Interviewer: The site features a tyrosine in a target loop, with the nanobody's CDR3 gathered around it. The target is a DUF1883 domain-containing protein from Staphylococcaceae, and both chains are numbered sequentially, without an antibody scheme.

Target: MVAKIPTFESNGSLTVEVKLDNASNVILVNKINYRKYLKGQRFSYYGGYFDRNPAVITINESGIFYLIVDSSSYSFRYF

Starting nanobody: QVQLQESGGGLVQAGDSLRLSCAASGRKFGIIVMGWFRQAPGKEREFVAASSLLSYVADSVKGRFTISRNNAKNTVYLQMNSLKPEDTAVYYCVAEGPGPGRSDGWTQPEEYWGQGTQVTVSS

Predicted structure:
Amino acid sequence: MVAKIPTFESNGSLTVEVKLDNASNVILVNKINYRKYLKGQRFSYYGGYFDRNPAVITINESGIFYLIVDSSSYSFRYF
Amino acid sequence: QVQLQESGGGLVQAGDSLRLSCAASGRKFGIIVMGWFRQAPGKEREFVAASSLLSYVADSVKGRFTISRNNAKNTVYLQMNSLKPEDTAVYYCVAEGPGPGRSDGWTQPEEYWGQGTQVTVSS
Repeated sequence: MVAKIPTFESNGSLTVEVKLDNASNVILVNKINYRKYLKGQRFSYYGGYFDRNPAVITINESGIFYLIVDSSSYSFRYF
Repeated sequence: QVQLQESGGGLVQAGDSLRLSCAASGRKFGIIVMGWFRQAPGKEREFVAASSLLSYVADSVKGRFTISRNNAKNTVYLQMNSLKPEDTAVYYCVAEGPGPGRSDGWTQPEEYWGQGTQVTVSS
């Protein structure tokens, strides 16, 4: 079953700031790469493994983006 | 750094079942893709199954193989039923996970491989 995750629409510029309770993977993927991730195929992403707060990711393209964080305790904001 | 250790391989008869296990150590695995590839003698490695948010298996093993994952134990399992001689191969555990965090730019996951476990299916 696919869990609901935060999604964002970018009009060409999107910054997501994530505050973590502990070191975690924080990635943003577009729709095509989200499907690749679900199928275990090689995918591309923004972000990565962060061990310091905040994790800040800037996207310079339009589209729908999915935030995947492997911690149950985090907060985020976006611009 | 991620390290992978497979277990559960062996010699079985056609029609038998086997369960492979792969334990991962190193870092947290919440969103890391874990899966299995196999390589028969003289053939290229081929995808078998992957576990991310969903489970996905190759068409060639659909209905016979099932992948599952226990995140608390950082372990992925491959249940192989109705084994056939053509399933004979070295089975490799593979994990793909994000590298160090970056503020911008597309990148691709780091890839980690186990040493492999032999599965032999006699007719």

How do they meet?

Designer: The structures and binding effects here are all computed, not measured. That tyrosine is target Tyr45. CDR3 packs against it and makes backbone hydrogen bonds to target Tyr45, Gly47, Tyr49 and Thr58, while CDR2 rests on the target helix carrying Tyr37, Leu38 and Lys39. Each trial substitutes binder residues in the template, the best design so far.

Interviewer: Does p.Ile31Tyr + p.Tyr56Gln + p.Gly101Leu + p.Trp106Asn hurt or help binding?

Designer: It is predicted to hurt badly, leaving no reliable pose. In the template, Ile31 grazes target Asn25, Tyr56 lies against target Lys39, Gly101 bonds to target Tyr49, and Trp106 covers a patch including target Tyr46. Losing aromatic surface could matter, but the blame cannot be divided.

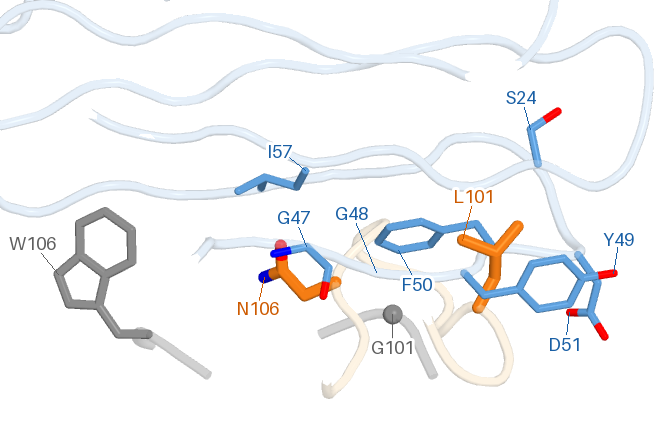
p.Trp106Asn and p.Gly101Leu overlaid on the template pose near target Gly47, Tyr49 and Phe50, with old side chains gray, new ones orange and target residues blue. Dashes in these pictures mark polar contacts in a single prediction; the text goes by what most predictions agree on, which may be fewer bonds.

Interviewer: Would p.Ile31Phe + p.Leu53Ile + p.Gly99Ala + p.Pro109Glu disrupt binding?

Designer: Yes, severely, in the prediction, and no dependable pose emerges. The template's Leu53 touches the helix, Gly99 bonds to target Tyr45 and Tyr49, and Pro109 meets target Phe43 and Tyr45. A charged glutamate may suit those rings poorly, though it isn't tested alone.

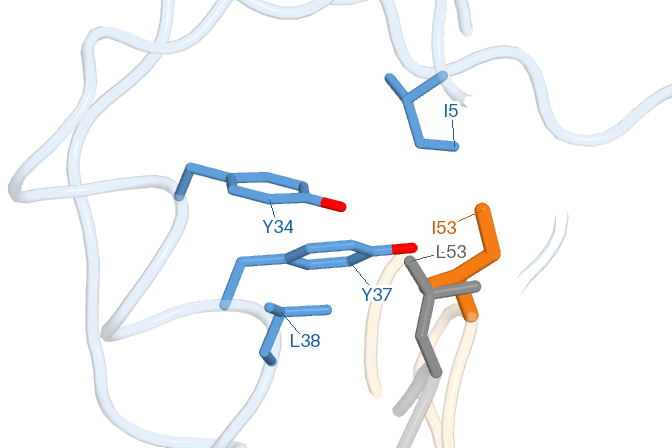
p.Leu53Ile beside target Tyr37 and Leu38.

Interviewer: Tell me what p.Gly101Ala does to affinity.

Designer: It lowers predicted affinity, and the pose becomes uncertain. Gly101, in CDR3, pairs its backbone with target Tyr49. Alanine adds only a methyl group, so I infer that space is tight or the loop needs glycine's backbone freedom.

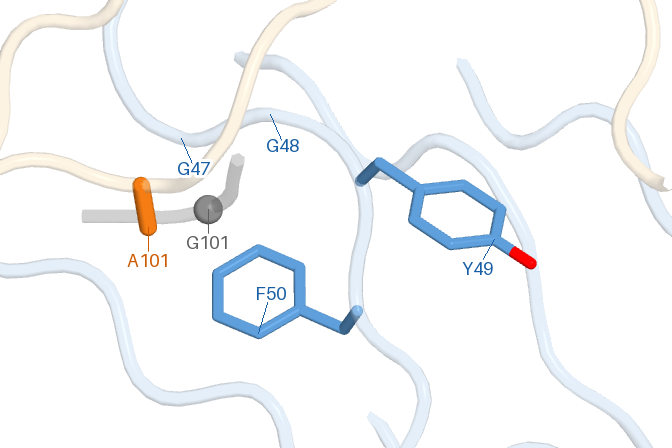
p.Gly101Ala overlaid on the template pose near target Gly48 and Tyr49.

Interviewer: Is p.Gly101Tyr a help or a hindrance?

Designer: A predicted hindrance, again without a trustworthy pose. A ring might in principle stack with target Tyr49 or Phe50, but small and large replacements both fare worse, suggesting that this backbone pairing works best without a side chain.

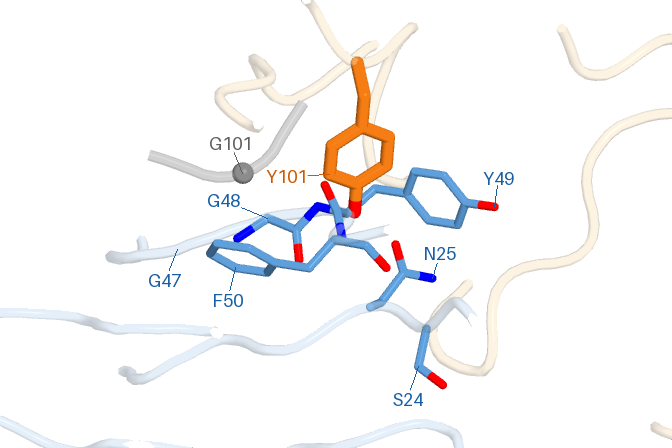
p.Gly101Tyr overlaid on the template pose near target Tyr49 and Phe50.

Interviewer: Would p.Ser52Glu + p.Leu53Ile + p.Pro98Phe + p.Gly105Tyr disturb binding?

Designer: Yes, modelled binding weakens, with no clear placement. The template's Ser52 hydrogen-bonds to the backbone of target Tyr37 and Leu38, and Pro98 nestles against target Ile27, Tyr45 and Gly48. Added bulk could crowd either spot, and glutamate cannot donate serine's hydrogen bond.

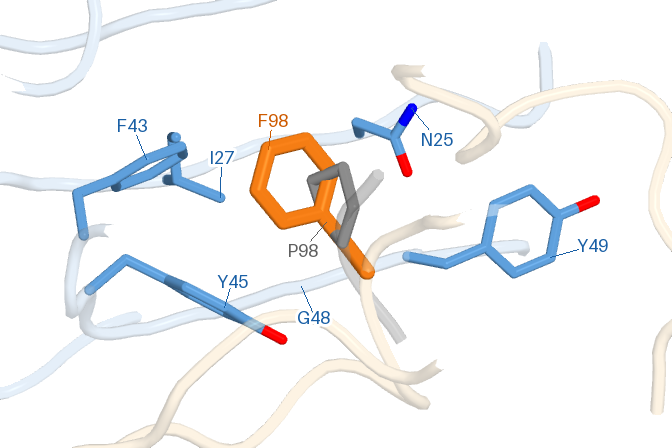
p.Pro98Phe among target Asn25, Ile27 and Tyr45.

Interviewer: What happens to affinity with p.Ile31Gln + p.Ser52Gly + p.Leu53Lys + p.Tyr56Phe?

Designer: It is expected to fall, and the pose is unresolved. CDR2 loses the Ser52 hydroxyl and gains a charge where Leu53 met target Tyr37 and Leu38. Either could loosen its hold, but the effects are entangled.

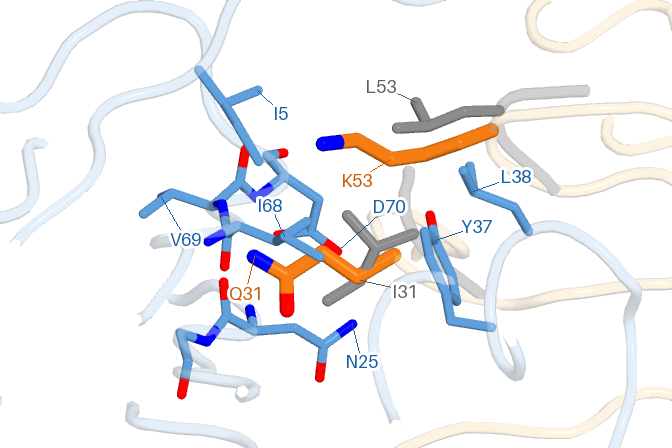
p.Leu53Lys and p.Ile31Gln overlaid on the template pose near target Asn25, Tyr37 and Leu38.

Interviewer: Does p.Pro98Leu + p.Ser103Ala + p.Gly105Ser + p.Thr107Gly hurt or help?

Designer: It helps greatly in the prediction and becomes the template. Leu98 keeps proline's contacts with target Asn25, Tyr45 and Gly48. Ala103 and Gly107 preserve the backbone bonds to target Thr58 and Tyr45, while Ser105 only brushes the target. Binder Ile31 gains a backbone bond to target Asn25, though Trp106 sheds some packing. The loop may settle more comfortably, but no single substitution can take the credit.

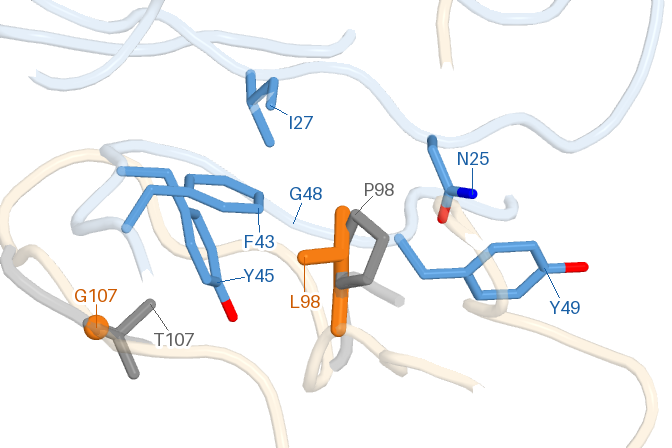
p.Pro98Leu and p.Thr107Gly around target Asn25, Tyr45 and Gly48.

Interviewer: Would p.Ser52Thr + p.Tyr56Thr + p.Leu98Trp + p.Pro109Ile disrupt binding?

Designer: Yes, the computed loss is large, with no credible pose. Leu98 and Pro109 both touch target Tyr45 in the template, so larger replacements might crowd it. Threonine may also fall short of target Lys39, which Tyr56 reached.

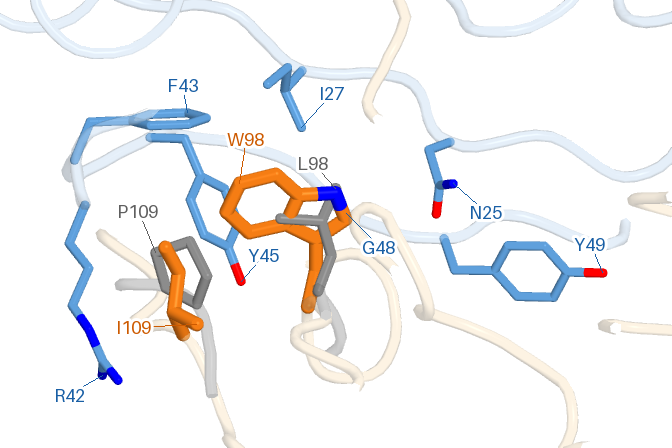
p.Leu98Trp and p.Pro109Ile around target Phe43 and Tyr45.

Interviewer: What does p.Gly30Arg + p.Ser52Tyr + p.Asp104Leu + p.Ser105Ile do to affinity?

Designer: Predicted affinity drops sharply, and the binder finds no convincing position. Gly30, Asp104 and Ser105 only skimmed the target, whereas Ser52 sat against the helix. Tyrosine there may be too big, although the other substitutions could distort their loops.

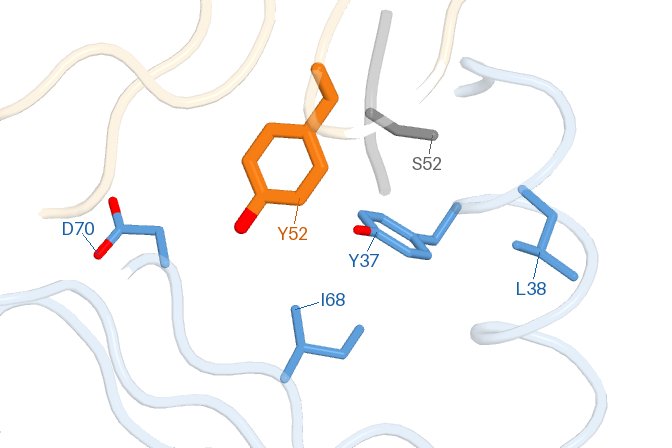
p.Ser52Tyr near target Tyr37 and Leu38.

Interviewer: Does p.Ile32Tyr help or hurt?

Designer: It hurts considerably, as modelled. Ile32, in CDR1, packs against target Asn25, Ile27 and Tyr37; tyrosine meets target Phe43 instead. Despite some new contacts elsewhere, binder Val33 and Ser52 stop packing on target Tyr37, and Ile31 loses its bond. The ring seems too large for isoleucine's niche.

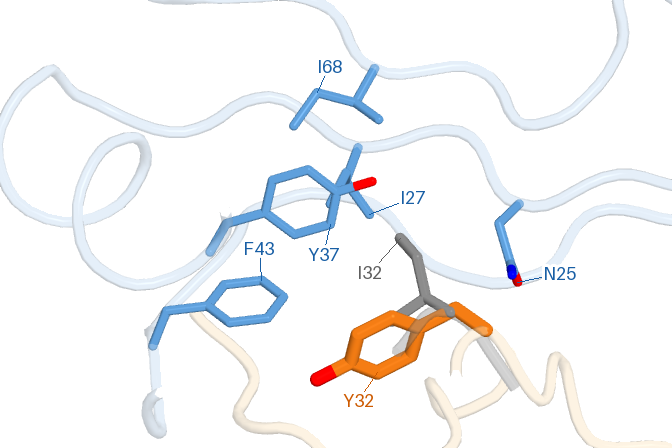
p.Ile32Tyr among target Ile27, Tyr37 and Phe43.

Interviewer: Would p.Arg102Gly interfere with binding?

Designer: No, it enhances predicted binding and is carried forward. Arginine and glycine alike make only glancing contact with target Gly47, Phe50 and Val56. Nearby, though, binder Ala103 gains a backbone bond to target Val56, and Ser105 one to target Gly47. Glycine's flexibility probably lets its neighbours line up, even as Trp106 leaves target Ser44.

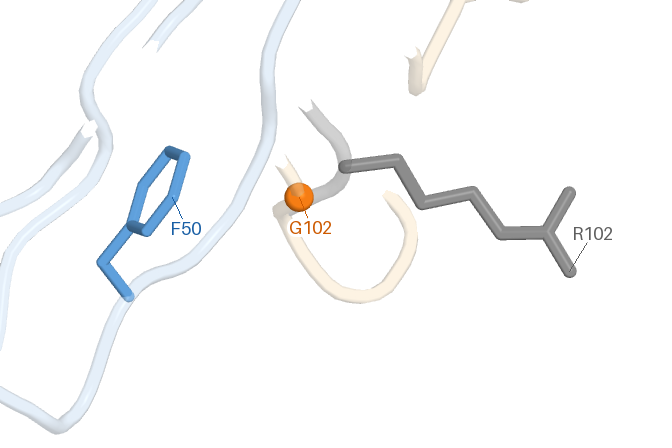
p.Arg102Gly near target Phe50.

Interviewer: Tell me how p.Glu96Leu affects affinity.

Designer: Computed affinity is about unchanged, so the template stays. Glu96, in CDR3, initially formed a salt bridge with target Arg42 but now hardly reaches it. Leucine packs against target Gly40 and Phe43, while binder Ser52 and Ala103 each lose a hydrogen bond. Gains and losses appear to cancel.

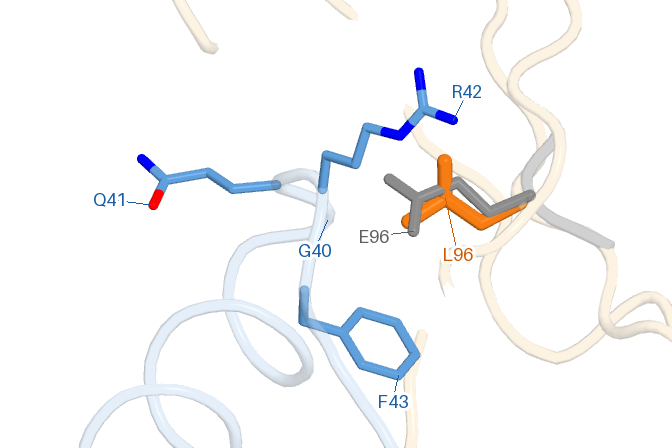
p.Glu96Leu beside target Gly40, Arg42 and Phe43.

Interviewer: Does p.Phe29Pro + p.Gly30Thr + p.Ser52Gly + p.Ser105Thr hurt or help?

Designer: The prediction is that it hurts heavily. Thr30 gains contacts with target Asn25 and Tyr49, and Thr105 keeps the bond to target Gly47. But Pro29 abandons phenylalanine's packing on target Tyr49, and Gly52 loses serine's bonds to the helix. Those losses plausibly dominate.

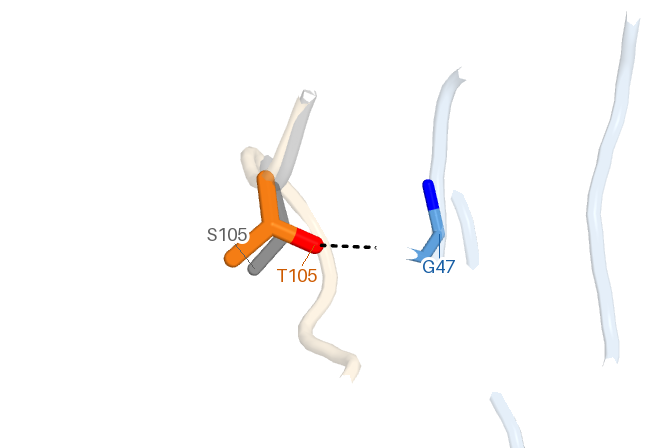
p.Ser105Thr beside target Gly47.

Interviewer: Would p.Phe29Leu disrupt binding?

Designer: No, modelled binding improves, and this becomes the template. In CDR1, leucine keeps phenylalanine's contact with target Tyr49 and adds target Ala23. Binder Gly30 now bonds to target Asn25, and Pro100 packs on target Tyr49. A smaller, flexible hydrophobic side chain apparently seats both loops better.

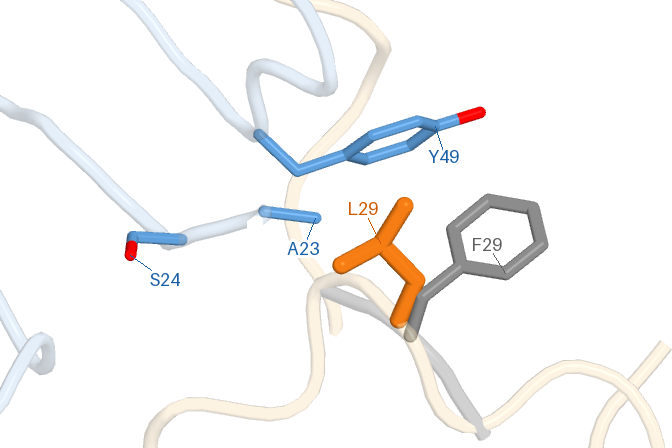
p.Phe29Leu near target Ala23 and Tyr49.

Interviewer: What does p.Ser52Gly alone do to affinity?

Designer: It lowers predicted affinity steeply. Serine bonds to the backbone of target Tyr37 and Leu38, whereas glycine holds no lasting contact. Binder Ile32 also slips from target Ile27 and Tyr37 to Phe43. The hydroxyl therefore seems to position CDR1 as well as CDR2, and its absence may contribute to the earlier results with Gly52.

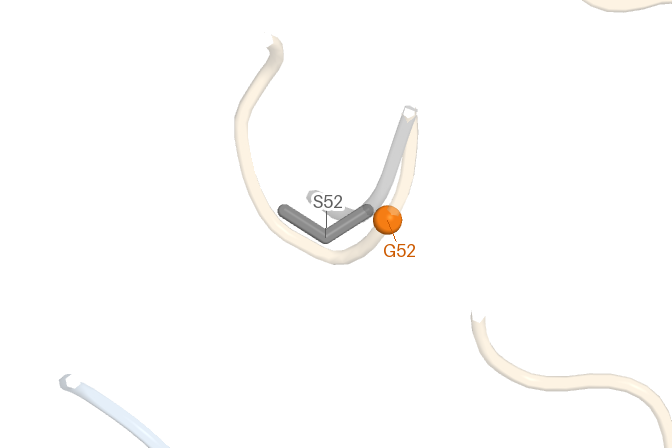
p.Ser52Gly with the old binder overlaid on the new pose, with no target residue near enough to draw.

Interviewer: Is p.Gln108Val helpful or harmful?

Designer: Neither, by the prediction, so glutamine stays. Gln108, in CDR3, hydrogen-bonds to target Arg42 and touches target Ser44; valine keeps only packing against that arginine. The bond evidently adds little, perhaps because water competes for it.

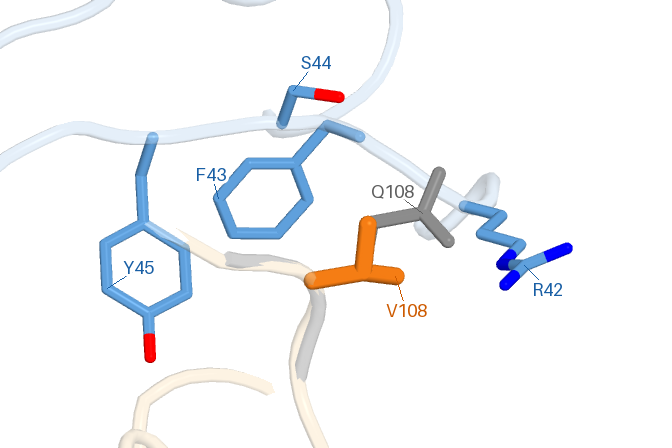
p.Gln108Val beside target Arg42 and Ser44.

Interviewer: Would p.Leu29Val + p.Glu96Ile + p.Ala103Ser + p.Ser105Gly disrupt binding?

Designer: Yes, predicted binding suffers greatly. Ile96 adds packing around target Phe43, but Val29 no longer reaches target Ala23, Ser103 loses the backbone bonds to target Val56 and Thr58, and Gly105 loses the one to target Gly47. CDR3's pairing seems to loosen, though no one substitution can be blamed.

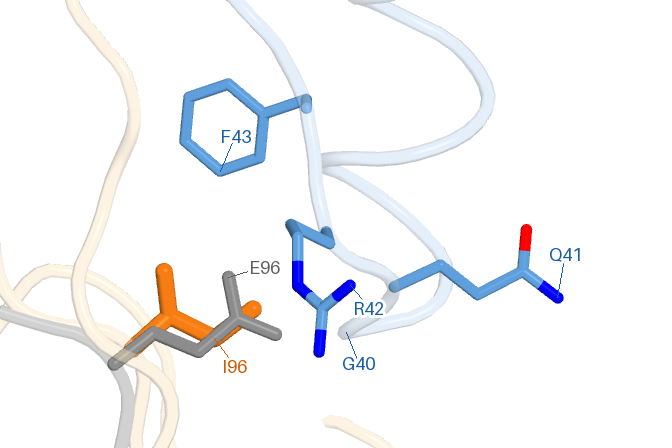
p.Glu96Ile beside target Gly40, Gln41 and Phe43.

Interviewer: Which design comes out best?

Designer: The one carrying p.Phe29Leu + p.Pro98Leu + p.Arg102Gly + p.Ser103Ala + p.Gly105Ser + p.Thr107Gly. It is predicted to bind far better than the start, with a confidently modelled interface.

Its sequence: QVQLQESGGGLVQAGDSLRLSCAASGRKLGIIVMGWFRQAPGKEREFVAASSLLSYVADSVKGRFTISRNNAKNTVYLQMNSLKPEDTAVYYCVAEGLGPGGADSWGQPEEYWGQGTQVTVSS

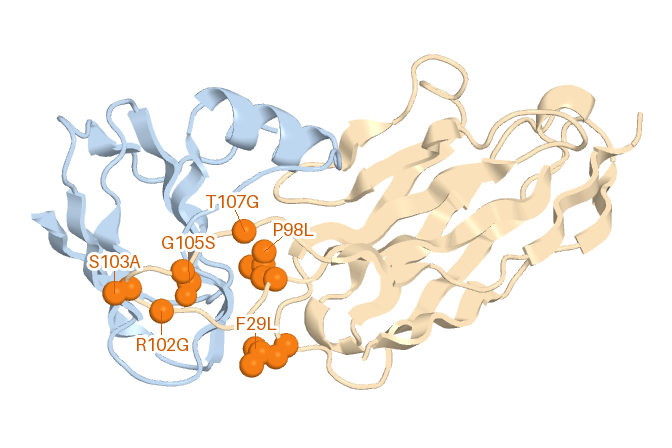
The final complex, with the target pale blue, the binder pale orange and side chains differing from the start as orange spheres.

Interviewer: So what does this target want from a binder?

Designer: The predictions favor a CDR3 that pairs through its backbone: Gly99 and Gly101 with target Tyr49, Ala103 with target Val56 and Thr58, Ser105 with target Gly47, and Gly107 with target Tyr45. Small residues suit this stretch, with direct evidence for glycine at binder positions 101 and 102. Binder Leu98 and Pro109 pack around target Tyr45, and Trp106 against target Tyr46, though none is tested alone.

They also favor medium-sized aliphatic side chains in CDR1, with Leu29 against target Ala23 and Tyr49, and Ile32 against target Ile27 and Tyr37. In CDR2, the Ser52 hydroxyl holds the helix backbone, supported by packing from Leu53, Leu54 and Tyr56. Avoid adding a side chain at binder position 101, putting tyrosine at 32 or removing the hydroxyl at 52. Hydrophobic swaps at 96 and 108, near target Arg42, bring no predicted gain.